The target is a Roadblock/LAMTOR2 domain-containing protein from Oomycota.

Target sequence: MAAAAPNEIEEVIKQLKSKPGFSSYILMNNDGIVVKYENVEYKEAIMHAYHVLSLYGRTKKHLQKLFPDPSDSEIEWLRLRTKMHEMIIAQHLRFTLVVLQQAEATDIAPEPVGRGPVEETANGSKEEEKPVAAT

Starting nanobody (VHH), numbered sequentially along the chain: EVQLVESGGGVVQPGGSLRLSCAASGFTFSDYHMSWVRQAPGKGPEWVSSILSEGDPTYYADSVKGRFTISRDNSKNTLYLQMNSLRPEDTALYYCAREGGPNSGDEPKSSQGTLVTVSS

Folding the sequences together gives this model.
Amino acid sequence: MAAAAPNEIEEVIKQLKSKPGFSSYILMNNDGIVVKYENVEYKEAIMHAYHVLSLYGRTKKHLQKLFPDPSDSEIEWLRLRTKMHEMIIAQHLRFTLVVLQQAEATDIAPEPVGRGPVEETANGSKEEEKPVAAT
Amino acid sequence: EVQLVESGGGVVQPGGSLRLSCAASGFTFSDYHMSWVRQAPGKGPEWVSSILSEGDPTYYADSVKGRFTISRDNSKNTLYLQMNSLRPEDTALYYCAREGGPNSGDEPKSSQGTLVTVSS
């Protein structure tokens, strides 16, 4: 149960580090205390840990309102993509892992989404549109 | 063995101040970044503040920024949290933690906690 988590997490980190586009990771416990990190400065690790846990917790609360059955609202992993980066967030047991990757090297991205959102754009919360417009 | 023992908790009126201390032993205190975490009744843990092994820089949760100050004295192996302008929502069990990181590979280690009650 909980006893295997550290070894499993280290194996997952090794696999993620071997993937193209890998940039950095931050591992934290559920109290937000940084456990391990690589390829970022400590300042960035703390900031990511703080903001990611807040974001994850808020996302979880919203999902619980949309899907009241706990089995429907459990997050397996959360993937956020900005123009230049991708962030993958996963919780396992008592740990939260955040991985930062280059957006182009990880997946086939629907790059054109930012140029021409469909006409039925339901709301202006298209985040890729927002960052593009601000630049 | 790694030990963290905190003190300084108690009951205080809103607007008051308290200073928490965390005495460390069983490891080279000056090698580790340190944090304070709190847990209010019925809620999950909340990170409060962190300080690098050298004593600077410091970082704070938005809810305490400007009111709380983390510090450390590496010659005394002691971590501090000065809490000013306390509010009822600051009521919680406060504990200190030794962080992990690229230099240790060790898990974070936490103290048992000291209760702070801000009663109106």
């Amino acid at each position: 149960m909980a006893a295997a988590a550290p070894n499993e997490i280290e194996e997952v980190i090794k696999q993620l580090k071997s993937k193209p586009g890998f940039s950095s990771y931050i591992l934290m416990n559920n109290d937000g205390i940084v456990v391990k990190y690589e390829n970022v400065e400590y300042k960035e690790a703390i900031m990511h840990a703080y903001h990611v846990l807040s974001l994850y917790g808020r996302t979880k609360k919203h999902l619980q309102k949309l899907f009241p059955d706990p089995s429907d609202s459990e997050i397996e992993w959360l993937r956020l993509r900005t123009k230049m980066h991708e962030m993958i967030i996963a919780q396992h047991l008592r740990f939260t892992l955040v991985v930062l990757q280059q957006a182009e090297a990880t997946d086939i991205a629907p790059e054109p989404v930012g140029r021409g959102p469909v006409e039925e754009t339901a709301n202006g919360s298209k985040e890729e549109e927002k960052p593009v417009a601000a630049t | 063995e790694v030990q963290l023992v905190e003190s300084g908790g108690g009951v205080v009126q809103p607007g008051g101040s308290l200073r928490l201390s965390c005495a460390a032993s069983g490891f080279t205190f000056s090698d580790y970044h340190m944090s304070w975490v709190r847990q209010a009744p019925g809620k999950g843990p909340e990170w409060v503040s962190s300080i690098l092994s050298e004593g600077d820089p410091t970082y704070y949760a938005d809810s305490v920024k400007g009111r709380f100050t983390i510090s450390r004295d590496n010659s005394k192996n002691t971590l501090y949290l000065q809490m000013n302008s306390l509010r009822p929502e600051d009521t919680a069990l406060y504990y200190c933690a030794r962080e992990g990181g690229p230099n240790s590979g060790d898990e974070p280690k936490s103290s048992q906690g000291t209760l702070v009650t801000v009663s109106s």

Nothing here has been measured: all structures and effects on binding are a model's predictions.

## Variant 1: positions 33, 35 and 100

The predicted effect of the binder mutations H33->V/S35->M/G100->F is to reduce binding sharply relative to the starting design. Originally, binder H33 rests against target Y42, binder S35 grazes target I33, and binder G100 shares a backbone hydrogen bond with target V34. The variant has no reliable placement on the target, and the individual effects cannot be separated here.

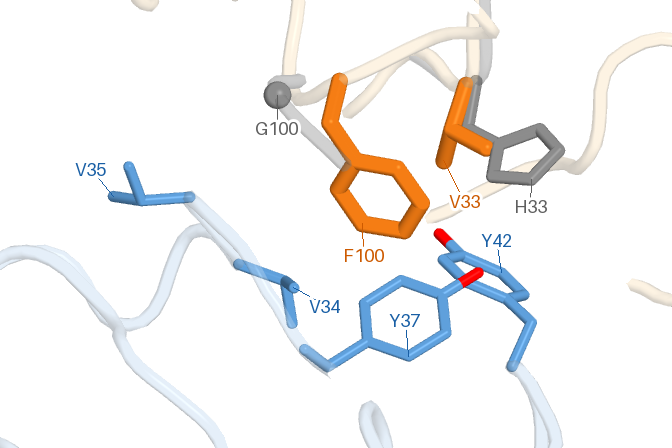
G100->F and H33->V laid onto the earlier pose, with old side chains gray, new ones orange and target V34, V35, Y37 and Y42 blue. The close-ups each come from a single predicted structure, whose polar contacts are dashed; the description keeps to bonds found in a majority of the models.

## Variant 2: position 108

Following P108->M, the complex shows impaired predicted binding compared with the current lead, still the starting design. Binder P108 nestles against target I33 and V35, whereas the methionine variant cannot be placed with confidence. Both residues are nonpolar, so hydrophobicity alone seems insufficient.

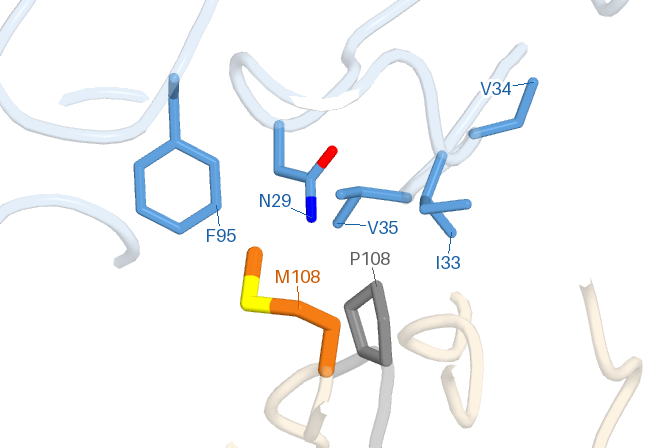
P108->M beside target N29, I33, V34, V35 and F95.

## Variant 3: positions 33, 99 and 106

Modelled binding after H33->Y/E99->L/D106->V deteriorates greatly, leaving the pose uncertain. In the current lead, binder H33 meets target Y42, and binder D106 brushes target V35. Binder E99 lies against target I33 and Y42 and hydrogen-bonds to the latter. A leucine side chain cannot make that bond, which may account for part of the loss.

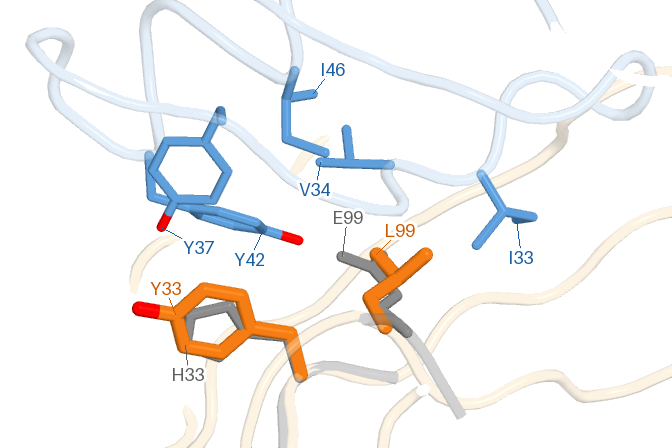
E99->L and H33->Y laid onto the earlier pose, near target I33, V34, Y37, Y42 and I46.

## Variant 4: position 33

What H33->V does on its own is reduce predicted binding. The contact between binder H33 and target Y42 gives way to an ill-defined complex. Short, branched and nonpolar, valine may be a poor substitute for a flat, polar ring, and it could have contributed to the larger loss in variant 1.

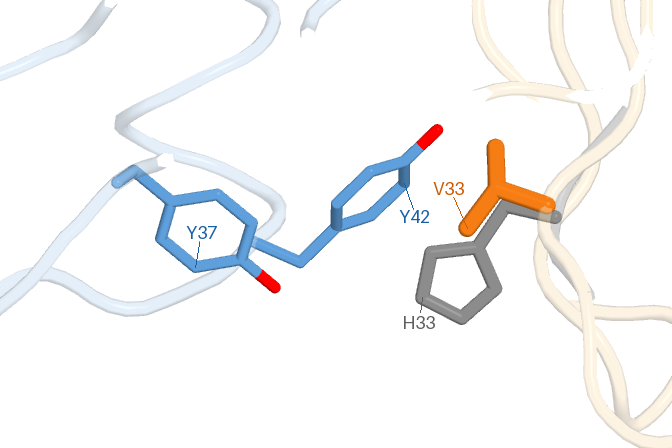
H33->V laid onto the earlier pose, near target Y37 and Y42.

## Variant 5: position 108

Following P108->N, computed binding is weaker, and no dependable arrangement replaces the proline's contacts with target I33 and V35. Since both a polar and a nonpolar replacement fall short, proline's compact ring or its restraint on the backbone probably matters.

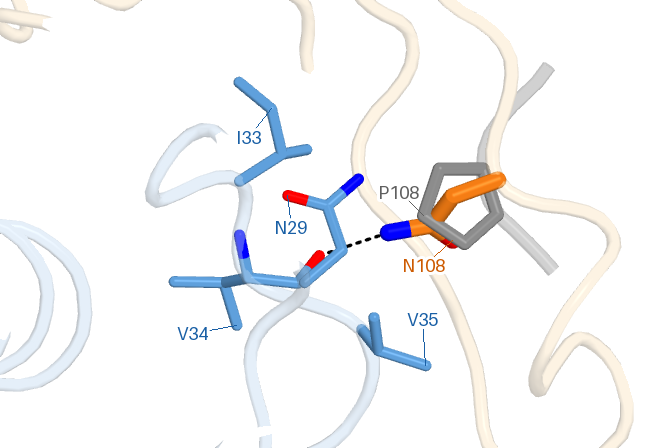
P108->N beside target N29, I33, V34 and V35.

## Variant 6: position 102

Predicted binding after P102->E remains comparable, and the mutation is not kept. Binder P102 leans on target Y37, which the glutamate only skims. That packing therefore appears dispensable, unlike the packing of binder P108.

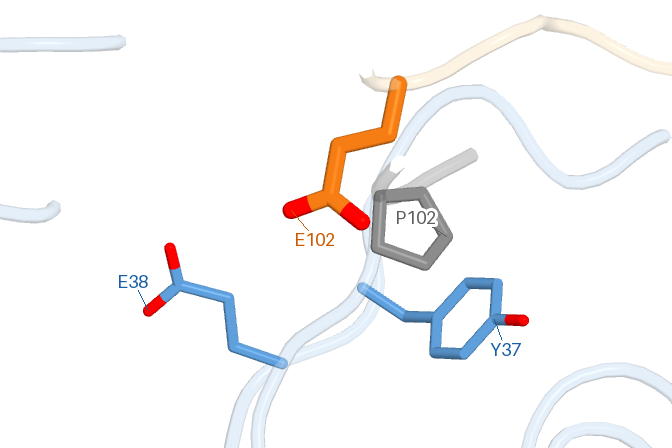
P102->E near target Y37 and E38.

## Variant 7: position 102

The computed effect of P102->K is to improve binding, making this variant the current lead. The lysine gives up the contact with target Y37 and finds no lasting partner, while binder S110 gains a hydrogen bond to target D31. The benefit may be indirect, through a rearranged binder loop, but removing proline cannot be the whole explanation, because glutamate brings no gain.

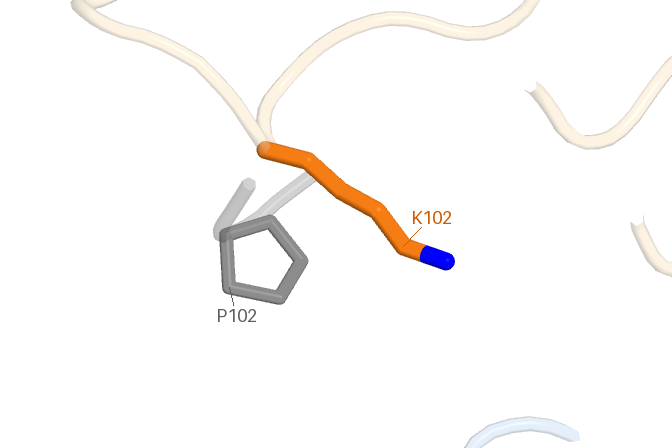
P102->K with the old binder laid onto the new pose and no target residue near enough to draw.

## Variant 8: position 59

Following Y59->W, the complex shows severely impaired predicted binding and no trustworthy pose. Binder Y59 sits against Y42, K43 and I46 on a target helix. Tryptophan remains aromatic, but its broader ring system may not fit a surface that accommodates tyrosine.

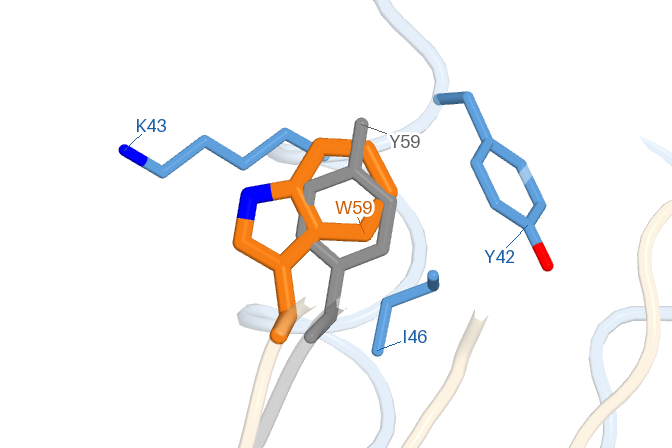
Y59->W beside target Y42, K43 and I46.

## Variant 9: position 50

Modelled binding after S50->N deteriorates steeply. Binder S50 makes only glancing contact with target Y42 and I46, yet with asparagine the model cannot settle on a complex. A light contact evidently need not mark a position that is free to change.

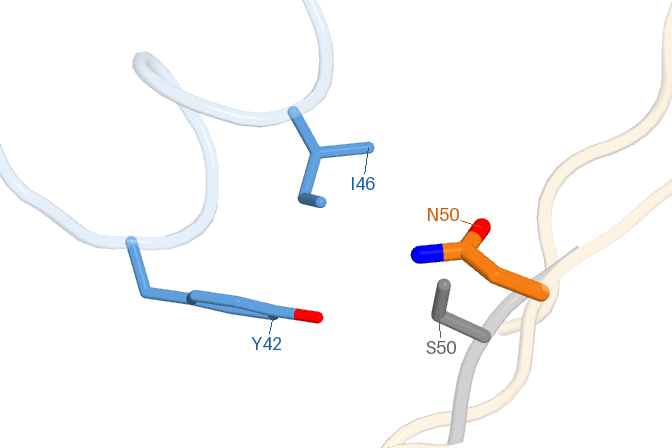
S50->N near target Y42 and I46.

## Variant 10: position 50

What S50->R does to predicted binding is reduce it, again leaving the pose in doubt. A long, charged side chain probably suits the space beside target Y42 and I46 less well than serine does. Size alone does not explain the results, however, since the smaller asparagine costs more.

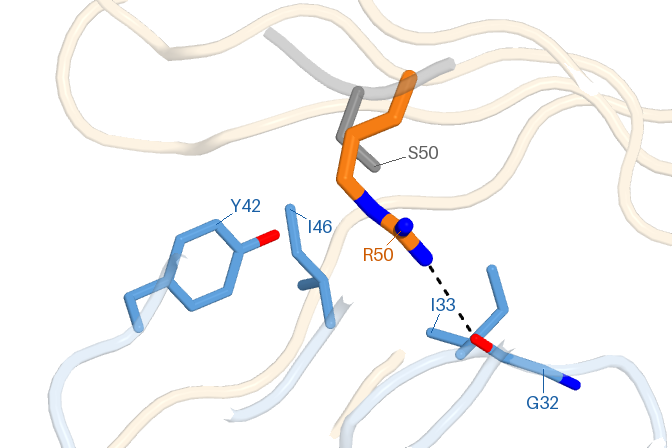
S50->R near target G32, I33, Y42 and I46.

## Variant 11: positions 50, 59 and 101

Following S50->T/Y59->F/G101->M, computed binding is much weaker and the binder's placement unresolved. Threonine adds a methyl group and phenylalanine removes a hydroxyl, both at positions facing target Y42 and I46. Binder G101 has no persistent target contact, but replacing it could restrict its loop. Any of these changes might be responsible.

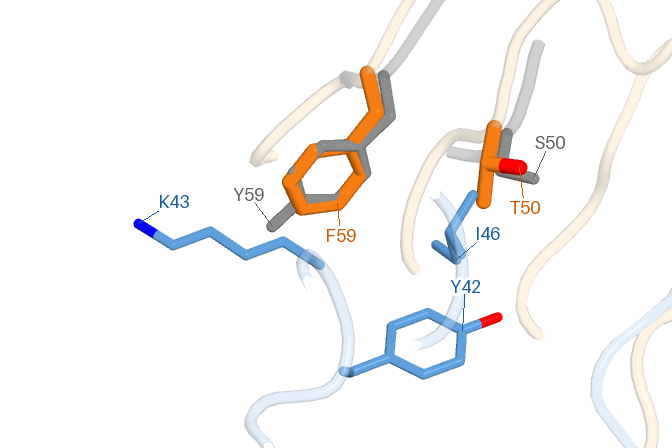
Y59->F and S50->T beside target Y42, K43 and I46.

## Variant 12: position 52

Predicted binding after L52->V improves, and valine joins K102 in the current lead. Like leucine, it rests against target Y42, where a shorter side chain may fit more comfortably. The contacts do not readily explain the gain: binder E46 loses its packing against target Y50, and binder S110 its hydrogen bond to target D31.

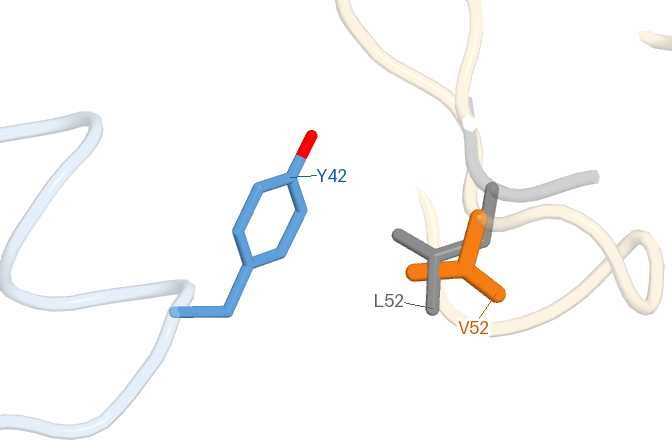
L52->V beside target Y42.

## Variant 13: position 33

H33->N does essentially nothing to modelled binding, so the current lead keeps histidine. Asparagine preserves the contact with target Y42. Its planar, polar amide may mimic histidine in a way valine cannot, although valine was tried in an earlier background.

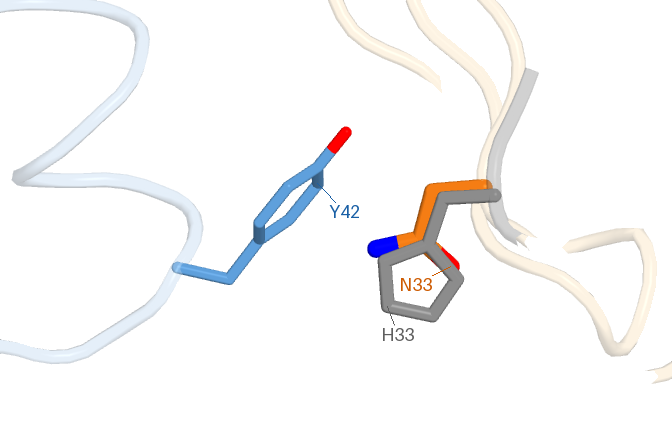
H33->N beside target Y42.

## Variant 14: positions 52, 102 and 107

Following V52->L/K102->E/E107->D, the complex shows greatly impaired predicted binding. Binder residue 52 still meets target Y42, and binder E102, unlike the lysine, brushes target K36 and Y37. Binder residue 107 trades a faint contact with target F95 for a hydrogen bond to the backbone of target A3. Undoing both earlier gains plausibly outweighs these added contacts, though the effect of E107->D alone is unknown.

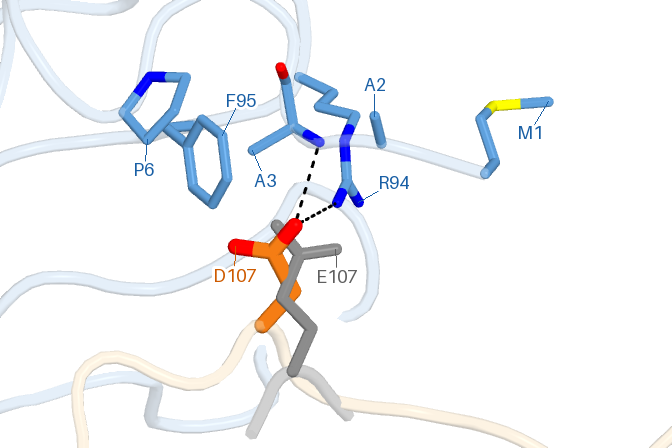
E107->D near target M1, A2, A3, P6, R94 and F95.

## Variant 15: positions 99, 107 and 108

Computed binding after E99->M/E107->V/P108->Y deteriorates sharply, and no convincing pose emerges. The binder loses the glutamate that hydrogen-bonds to target Y42, the glutamate that grazes target F95, and the proline against target I33 and V35. The result agrees with earlier losses involving binder positions 99 and 108 without singling out either.

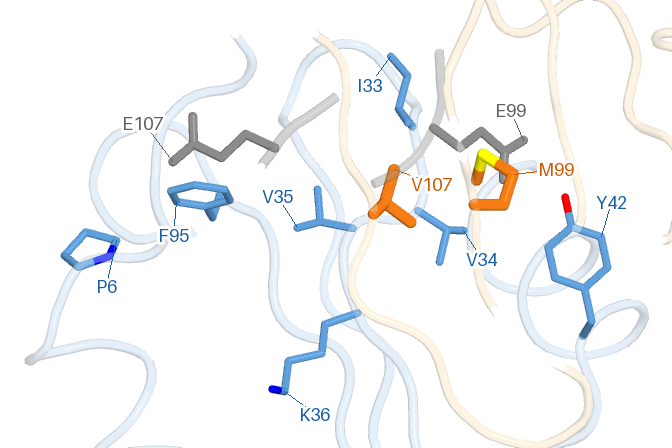
E99->M and E107->V among target residues including I33, V35, Y42 and F95.

## Variant 16: position 100

The predicted effect of G100->Y is to reduce binding. In the current lead, binder G100 only just reaches target V34, whereas tyrosine lies against target V35 and K36. The extra packing may come at the expense of a backbone shape or close approach that glycine permits.

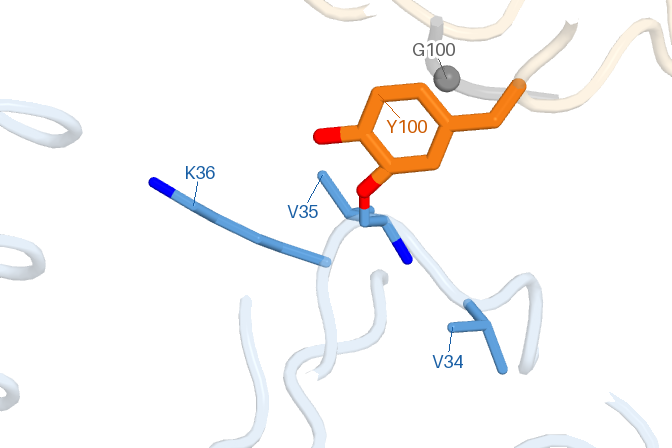
G100->Y beside target V34, V35 and K36.

## Variant 17: positions 52, 57 and 103

Following V52->P/P57->S/N103->G, the complex shows improved predicted binding, and all three mutations are kept. Binder P52 retains the contact with target Y42, while binder positions 57 and 103 have no stable target contact before or after. The unchanged binder S50 now settles against target I46. Moving a proline and adding a glycine may reshape the loops, but no single mutation can be credited.

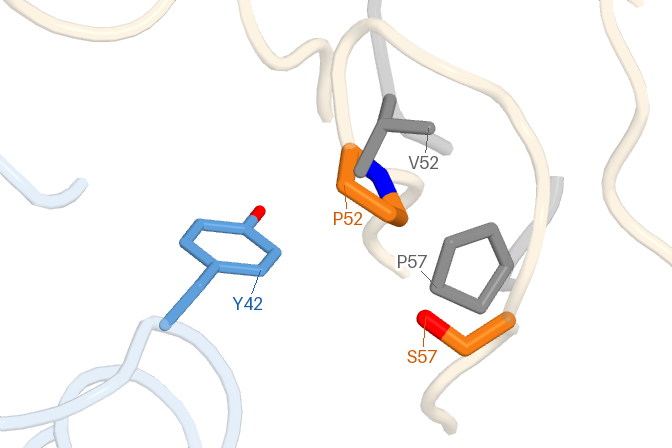
V52->P and P57->S with target Y42.

## What the target asks of a binder

Variant 17 is the best design overall, with predicted binding far better than at the start and a confidently modelled interface. Relative to the starting nanobody, it carries L52->P/P57->S/P102->K/N103->G.

Final sequence: EVQLVESGGGVVQPGGSLRLSCAASGFTFSDYHMSWVRQAPGKGPEWVSSIPSEGDSTYYADSVKGRFTISRDNSKNTLYLQMNSLRPEDTALYYCAREGGKGSGDEPKSSQGTLVTVSS

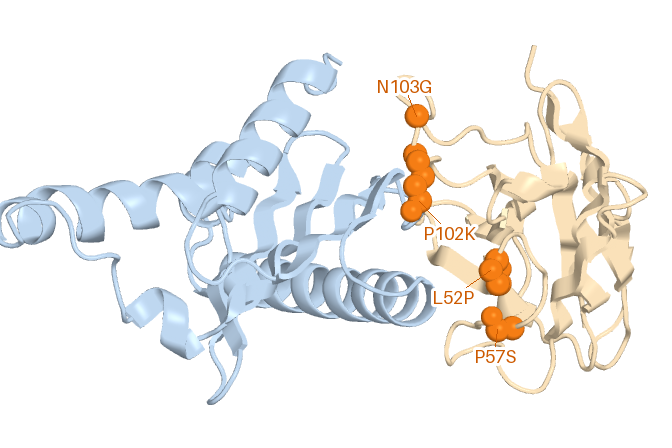
The final complex, with the target pale blue, the binder pale orange and side chains that differ from the start as orange spheres.

The predictions favor a binder that covers two neighboring surfaces. The first is the target loop from D31 to V34 and the strand that follows. Binder V37, A97, E99 and P108 gather around target I33, with the proline also reaching target V35. Binder P45 and Y95 meet target D31, the tyrosine supplying a hydrogen bond, and binder G100 pairs its backbone with that of target V34.

The second surface is helical. Target Y42 is surrounded by binder H33, P52, Y59 and the hydrogen-bonding E99, while the histidine also bonds to target Y37. Binder W47, S50 and Y59 cover target I46, and binder W47, A61 and D62 engage target Y50.

Among the binder residues tried, the predictions favor a flat, polar side chain at 33, serine at 50, compact valine or proline at 52, tyrosine at 59, glycine at 100, lysine at 102 and proline at 108. Glutamate at 99 also seems worth keeping, though it is only ever replaced alongside other residues. They disfavor valine at 33, added bulk at 50, 59 or 100, and replacement of P108. The predicted gains come from preserving the central contacts while adjusting position 52 and the surrounding loops.